The target is a Bacteroides protein containing a bacterial bifunctional deaminase-reductase C-terminal domain, and the binder is a 69-residue minibinder. Every structure and every effect of a sequence change described here is computed, not measured.

Target sequence: MKIQIAAILSADGYLWEKAGGAPSAFHSGKYGTERLEEYTLPLSPYSSLIELLDERRQGRDVSYLAEATPETMELIRGLLLYRLADEIILYVLPHKQEKGICFAEPTALFGWELAEERPLKDGIRRKTYRRKG

Starting design: MNEDDYTPEELELYNADSIYLRARYFVLKQKSENGTKEELEEAQSIFSDIRDTLYPMLDSYIERREAAQ

Structure prediction before any mutation:
């Protein structure tokens, strides 16, 4: 079982918002997000941490993706707190937003390290973080 | 999940989880319906109280499972 978190961030570290809470452009398939969606099942804001803990203990062969949106941030907090997240993938846009939900640098969290950083087109950077051990 | 296989403690945990998820839905509904500042703050306060009940129960659940390995 694998759980990935993916987020689209402004250059100054805020969750990228489109038109005051419009659906994220994440589903537009920009910059590799399509590959994540192709091989994963989406987690919703209403996904149960308890059910995910049970599935992990049972060793189910399934991959989940939690897209970071204002609606999923409480789920994501729980995924991080209960060590359910295996990878964090950040798509950092070259634009400042100067407001909104701050998404903390994952290396500030215990046990996370930057595994890969790649420039993409249009000044976007993709950062992949993995849990140590 | 089959209820016949749950202990009373597990049933209590899943019931608390159900209440938590309903509280999360209510917060999101208030935001999507452009609730007033006061309505959003009340919904968030209720949600926080429910979360503070659930998470200690979840911690105990995890500890019990780790001790049983």
């Amino acid at each position: 079982m694998k759980i990935q978190i993916a987020a689209i961030l402004s250059a100054d570290g805020y969750l990228w918002e489109k038109a005051g809470g419009a659906p994220s452009a994440f589903h537009s398939g920009k910059y590799g997000t399509e590959r994540l969606e192709e091989y994963t099942l989406p987690l919703s804001p209403y996904s149960s941490l308890i059910e995910l803990l049970d599935e992990r203990r049972q060793g189910r062969d399934v991959s989940y993706l939690a897209e970071a949106t204002p609606e999923t941030m409480e789920l994501i907090r729980g995924l991080l707190l209960y060590r359910l997240a295996d990878e964090i993938i950040l798509y950092v846009l070259p634009h400042k937003q100067e407001k909104g939900i701050c998404f903390a640098e994952p290396t500030a969290l215990f046990g996370w390290e930057l595994a890969e950083e790649r420039p993409l087109k249009d000044g976007i950077r993709r950062k992949t973080y993995r849990r140590k051990g | 999940m089959n209820e016949d296989d749950y202990t009373p403690e597990e049933l209590e945990l899943y019931n608390a989880d159900s209440i938590y998820l309903r509280a999360r839905y209510f917060v999101l509904k208030q935001k999507s319906e452009n609730g007033t500042k006061e309505e959003l703050e009340e919904a968030q306060s209720i949600f926080s109280d429910i979360r503070d009940t659930l998470y200690p129960m979840l911690d105990s659940y995890i500890e019990r499972r780790e001790a049983a390995q």

The binder lays two helices against the target. On helix 1, L13, Y14 and D17 gather around target I50, with Y14 hydrogen-bonding to target D54 and D17 to target S48. Binder L21, Y25 and L28 rest on the target's loop residue Y46, while R24 lies against target E74.

On helix 2, F47 also touches target E74, and R51 forms a salt bridge with it. Binder Y55, L58, D59 and I62 cover a largely hydrophobic target patch of L49, L53, L81 and Y82. Further along, Y61 hydrogen-bonds to target D54 and R65 pairs with its charge.

## Variant 1: L13Y/R51Y

L13Y/R51Y renders the binder far less potent in prediction. No reliable pose emerges, so the new contacts are unknown. Losing the R51 salt bridge to target E74 could be responsible, as could a bulkier ring where L13 meets target I50. The starting design stays.

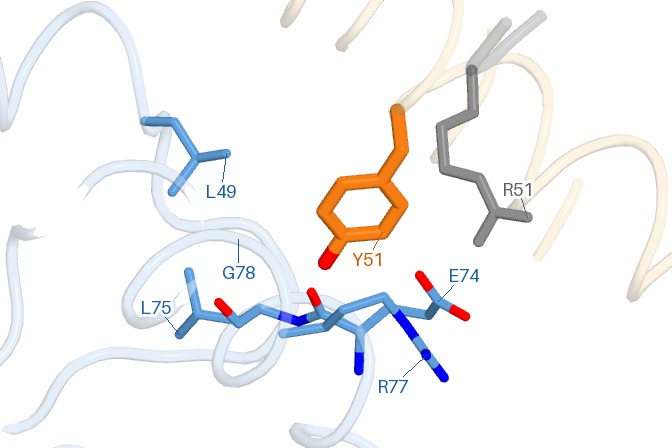
R51Y laid onto the earlier pose near target E74 and R77, with the old side chain gray, the new one orange and target residues blue. Each close-up shows one of several predicted models, with close polar atoms joined by dashes; the discussion ignores those that don't recur across predictions.

## Variant 2: Y14W/L28N

The predicted affinity conferred by Y14W/L28N exceeds that of the starting design. W14 gives up the hydrogen bond to target D54, but its broader ring covers E51 as well as I50. N28 trades leucine's packing on target P45 and Y46 for a hydrogen bond to Y46, still touching E71. Binder R24 also gains contacts with that loop. Either replacement could account for the gain, and both carry forward.

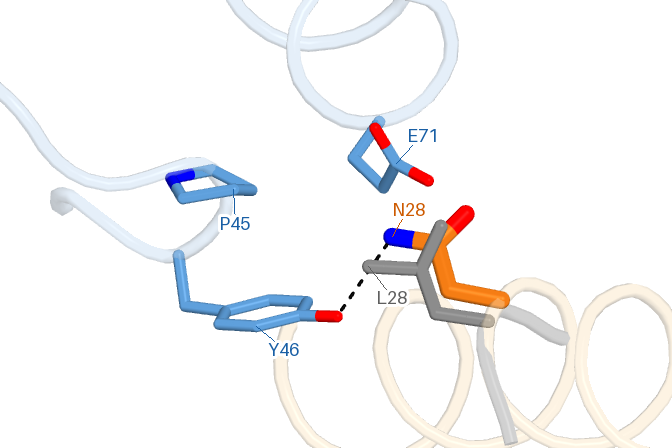
L28N beside target P45, Y46 and E71.

## Variant 3: N28L/L54Y

The modelled grip of the N28L/L54Y variant loosens sharply relative to the best design so far. Leucine at 28 cannot make the hydrogen bond to target Y46. Binder position 54, previously without a steady contact, now reaches target I50, but R24 slips off target Y46 and Y55 off target L49. The added ring may disturb the seating, though its effect is not isolated.

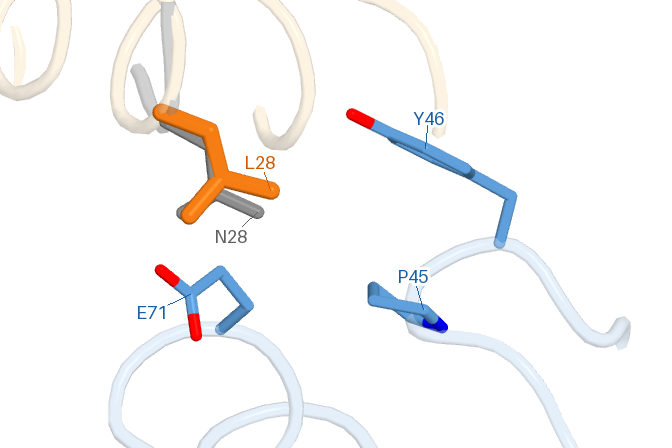
N28L beside target P45, Y46 and E71.

## Variant 4: R24Y/N28G

R24Y/N28G is expected to bind far more loosely than the best design so far, and its placement is uncertain. It removes the side chains that hydrogen-bond to the target's P45 backbone and Y46. Glycine may also weaken helix 1.

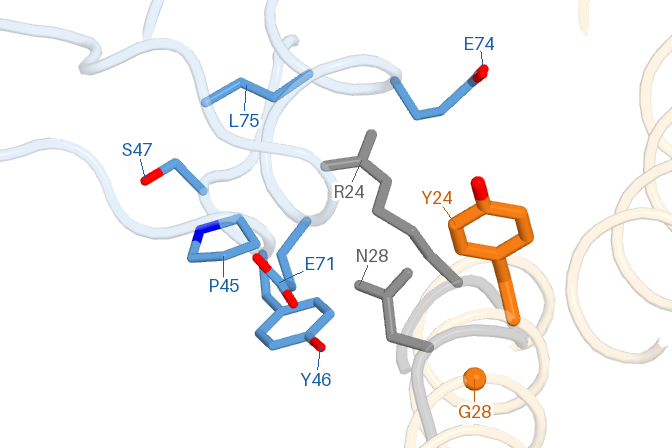
R24Y/N28G laid onto the earlier pose near target P45, Y46, E71 and E74.

## Variant 5: W14K

W14K makes the binder less potent by prediction. Tryptophan packs against target I50 and E51, whereas lysine only grazes them. This single replacement suggests that a broad surface serves better here than a positive charge, even beside a glutamate.

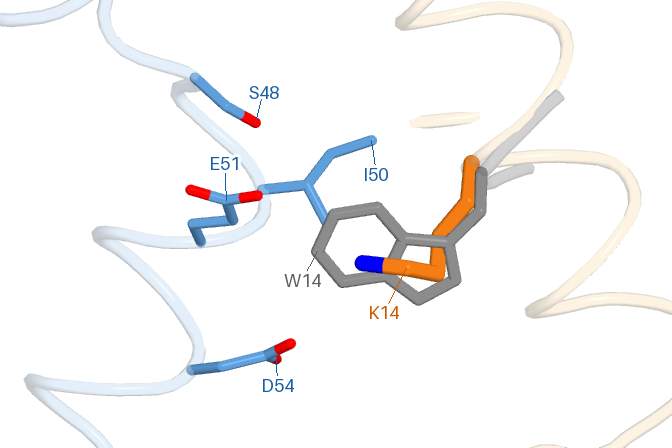
W14K near target S48, I50, E51 and D54.

## Variant 6: Y55Q/Y61F

Computed affinity with Y55Q/Y61F trails the best design so far by a wide margin, with no dependable pose. Glutamine takes away the ring lying on target L49, L81 and Y82, and phenylalanine lacks the hydroxyl that bonds to target D54. Either loss could matter.

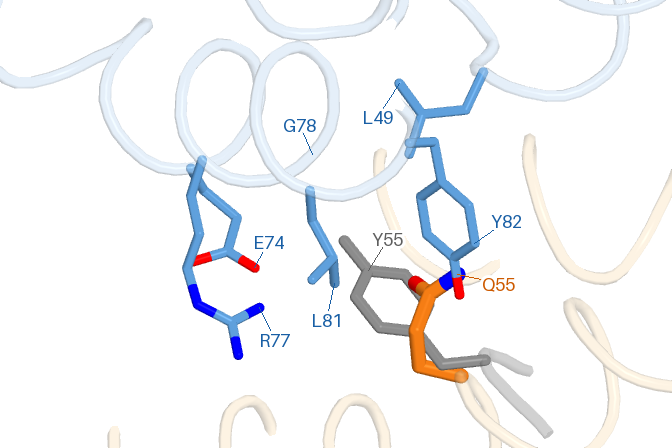
Y55Q laid onto the earlier pose near target L49, L81 and Y82.

## Variant 7: F47L

With F47L, the predicted grip tightens. Both side chains pack on target E74, but binder Y20 now joins them there, and R24 gains a hydrogen bond to the target's S47 backbone. The smaller leucine may let its neighbours settle closer. F47L carries forward.

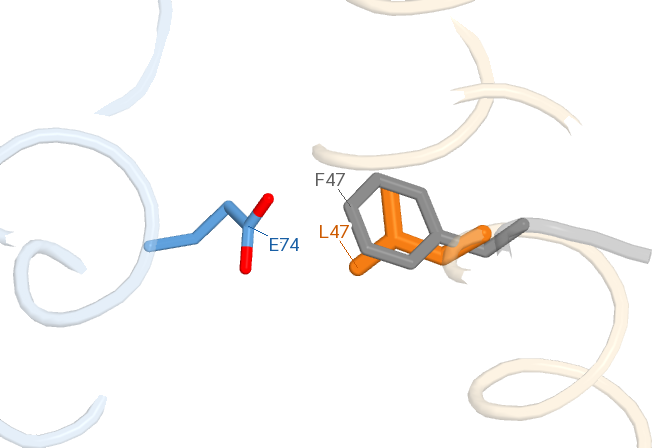
F47L beside target E74.

## Variant 8: Y61Q

Y61Q is probably far looser than the best design so far, as computed, and no trustworthy pose remains. Glutamine can donate a hydrogen bond, but it is shorter and more flexible than tyrosine. The ring may be needed to hold a donor within reach of target D54.

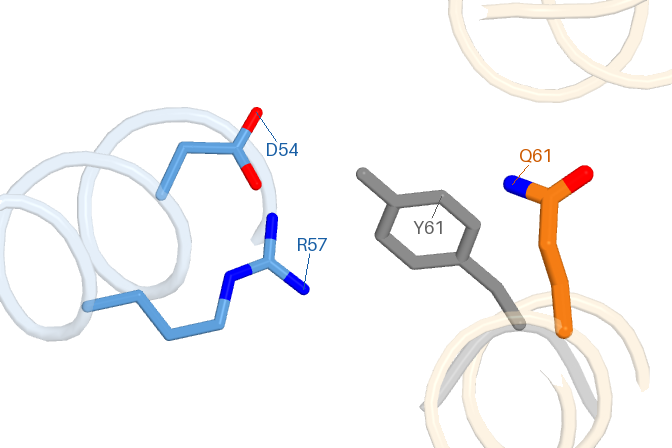
Y61Q laid onto the earlier pose near target D54 and R57.

## Variant 9: Y25N/N28A

Y25N/N28A leaves the binder much less potent in prediction, without a clear placement. In the best design so far, Y25 packs on target Y46, while N28 hydrogen-bonds to Y46 and the target's E71 backbone. Changing both plausibly undoes the hold around Y46.

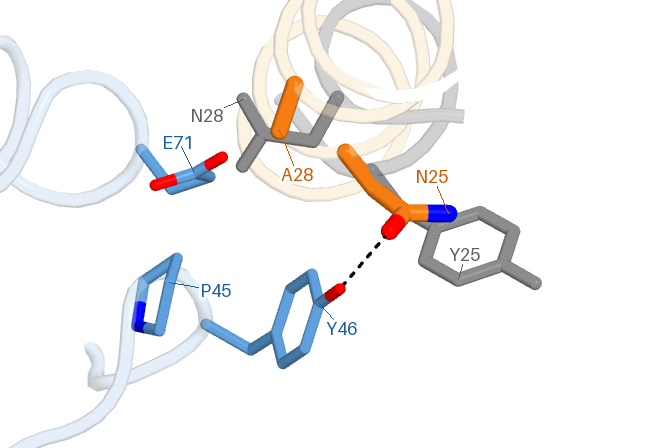
Y25N/N28A with target P45, Y46 and E71.

## Variant 10: L21F/L47Y

The expected affinity of L21F/L47Y falls far below that of the best design so far, and the pose is unresolved. Rings replace the leucines that touch target Y46 and S48 (from 21) and E74 (from 47). Crowding is plausible and would fit the earlier preference for leucine over phenylalanine at 47.

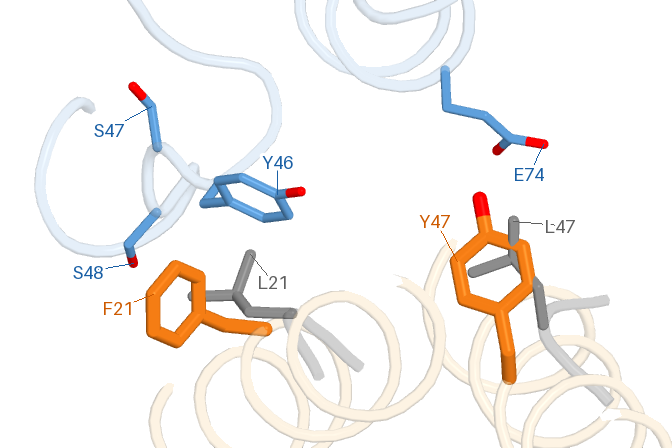
L21F/L47Y with target Y46, S47, S48 and E74.

## Variant 11: L58Y

The modelled grip of the L58Y variant loosens. Tyrosine keeps target Y82 and reaches L49 and I50, but loses L53. Binder R51 and Y61 also pick up packing, on target E74 and I50 respectively. Extra contacts bring no benefit here, perhaps because leucine better fits the space between target L53 and Y82.

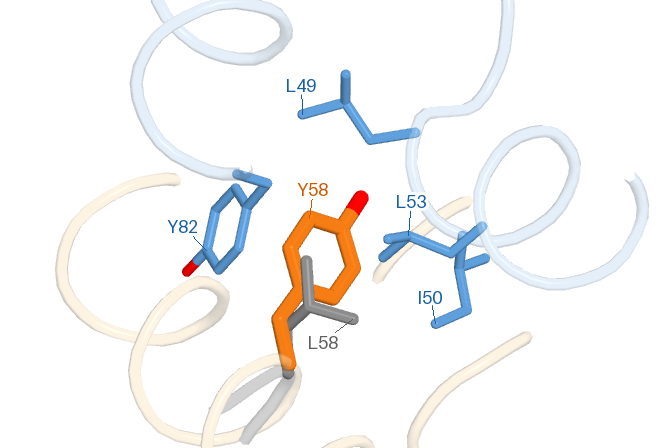
L58Y among target L49, I50, L53 and Y82.

## Variant 12: D17E/R24V

D17E/R24V is predicted to bind far more tightly than the best design so far. Glutamate keeps the hydrogen bond to target S48 and, one carbon longer, also reaches the backbone of L49 and I50. Backbone NH groups near the start of a helix are natural partners for a carboxylate.

Valine gives up arginine's backbone hydrogen bonds and its contact with target L75, but still packs on Y46 and E74. Elsewhere, binder K31 and R65 gain hydrogen bonds to the target backbone at P70 and L53, R51 packs on target R77, and L21 leaves target S48. The binder appears to reseat, with neither replacement separately credited. Both carry forward.

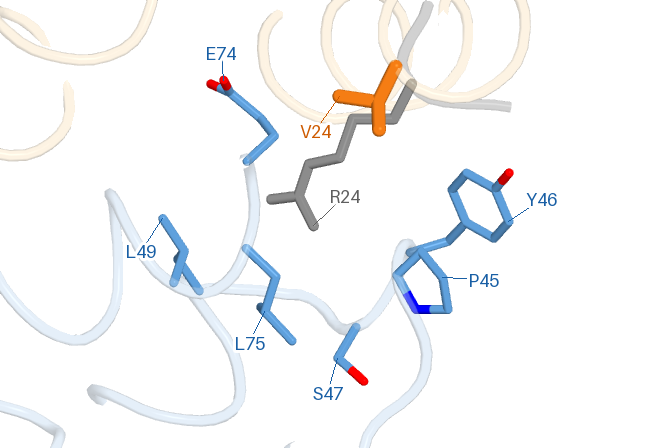
R24V near target P45, Y46, S47, E74 and L75.

## Variant 13: N15R/T53E

N15R/T53E renders the binder neither more nor less potent in prediction. Neither position touches the target steadily before or after, and the loss of binder R65's bond to the target's L53 backbone has no evident cost. The pair is not kept.

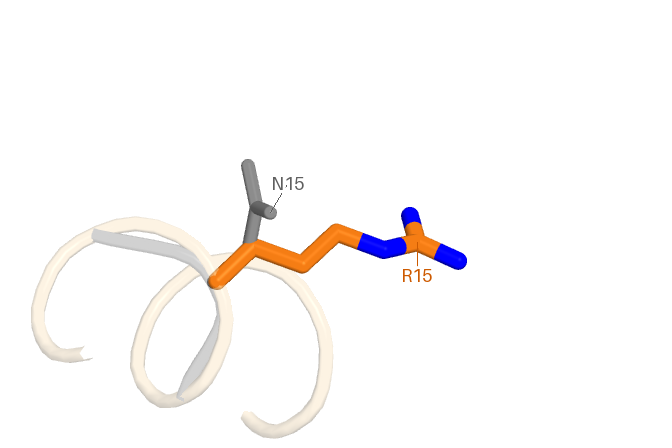
N15R, with no target residue close enough to draw.

## Variant 14: L21E/D59L

The computed affinity of L21E/D59L lags far behind the best design so far, and no credible pose forms. A charge replaces the leucine resting on target Y46, while leucine at 59 cannot hydrogen-bond to target Y82. Either mismatch could explain the drop.

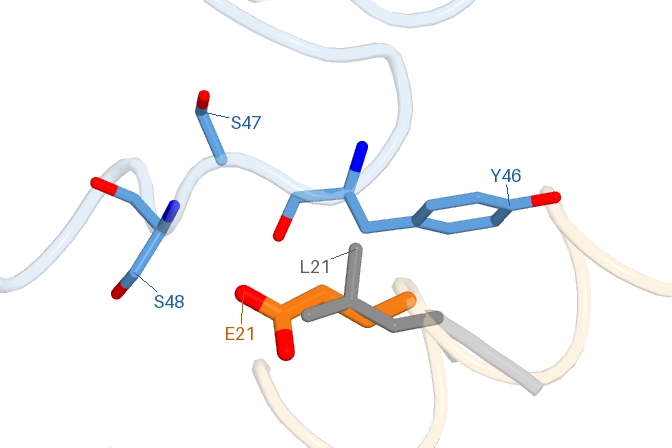
L21E with target Y46, S47 and S48.

## Variant 15: E17D/N28L

With E17D/N28L, the predicted grip loosens greatly and the placement becomes uncertain. Aspartate probably falls short of the target's L49 and I50 backbone, and leucine forfeits the hydrogen bonds to target Y46 and E71. The starting design holds a pose with both residues, so their cost seems to depend on the surrounding replacements.

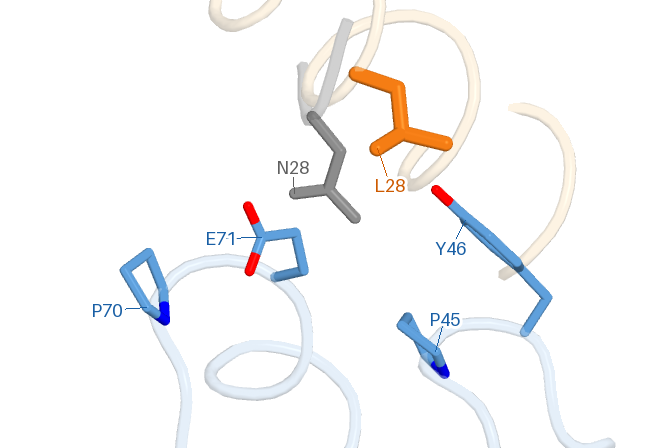
N28L laid onto the earlier pose near target P45, Y46, P70 and E71.

## Variant 16: Y25A/L47F

Y25A/L47F is modelled as looser than the best design so far. A25 still touches target Y46, with less surface to offer, and F47 still meets target E74, but binder K31 loses its bond to the target's P70 backbone. Reversing the favorable F47L may suffice, leaving alanine's share unknown.

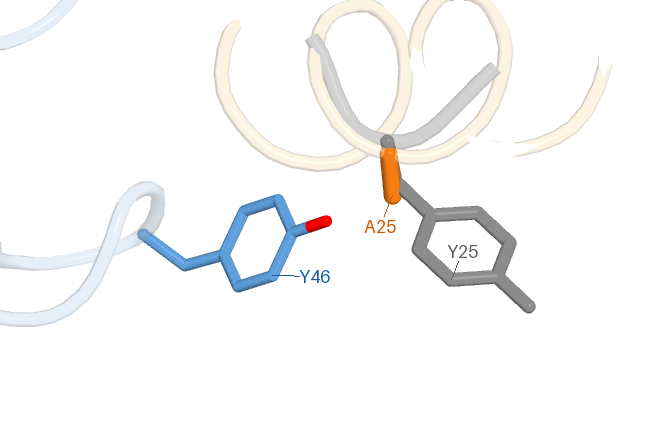
Y25A beside target Y46.

## What this target wants

The best design overall is variant 12, carrying Y14W/D17E/R24V/L28N/F47L. Its modelled interface is confident, and it is predicted to bind far more tightly than the starting design.

Final design: MNEDDYTPEELELWNAESIYLRAVYFVNKQKSENGTKEELEEAQSILSDIRDTLYPMLDSYIERREAAQ

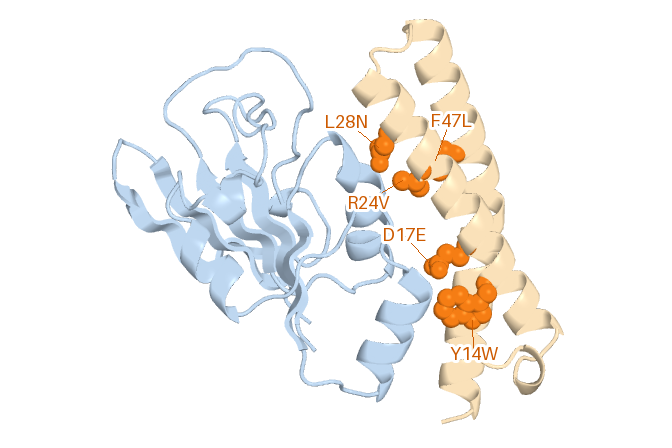
The final complex, with the target pale blue, the binder pale orange and side chains that differ from the start as orange spheres.

On helix 1, the predictions favor a broad ring at 14 over target I50 and E51, and glutamate at 17 reaching target S48 and the adjoining backbone. Around target Y46, they favor compact hydrophobic residues at 21 and 24, with Y25 alongside and a hydrogen-bonding asparagine at 28. Apart from position 14, these preferences rest on paired replacements.

On helix 2, single replacements support leucine at 47 against target E74, leucine at 58 against target L53 and Y82, and tyrosine at 61 bonding to target D54. The best design also retains Y55 and I62 on the hydrophobic patch, D59 bonded to target Y82, and salt bridges from R51 and R65 to target E74 and D54, though none is tested alone.

The predictions disfavor aromatic bulk at 47 or 58, lysine at 14 and glutamine at 61. Every pair that removes N28 also fares much worse, while new charges at 15 and 53, away from the interface, bring no predicted gain.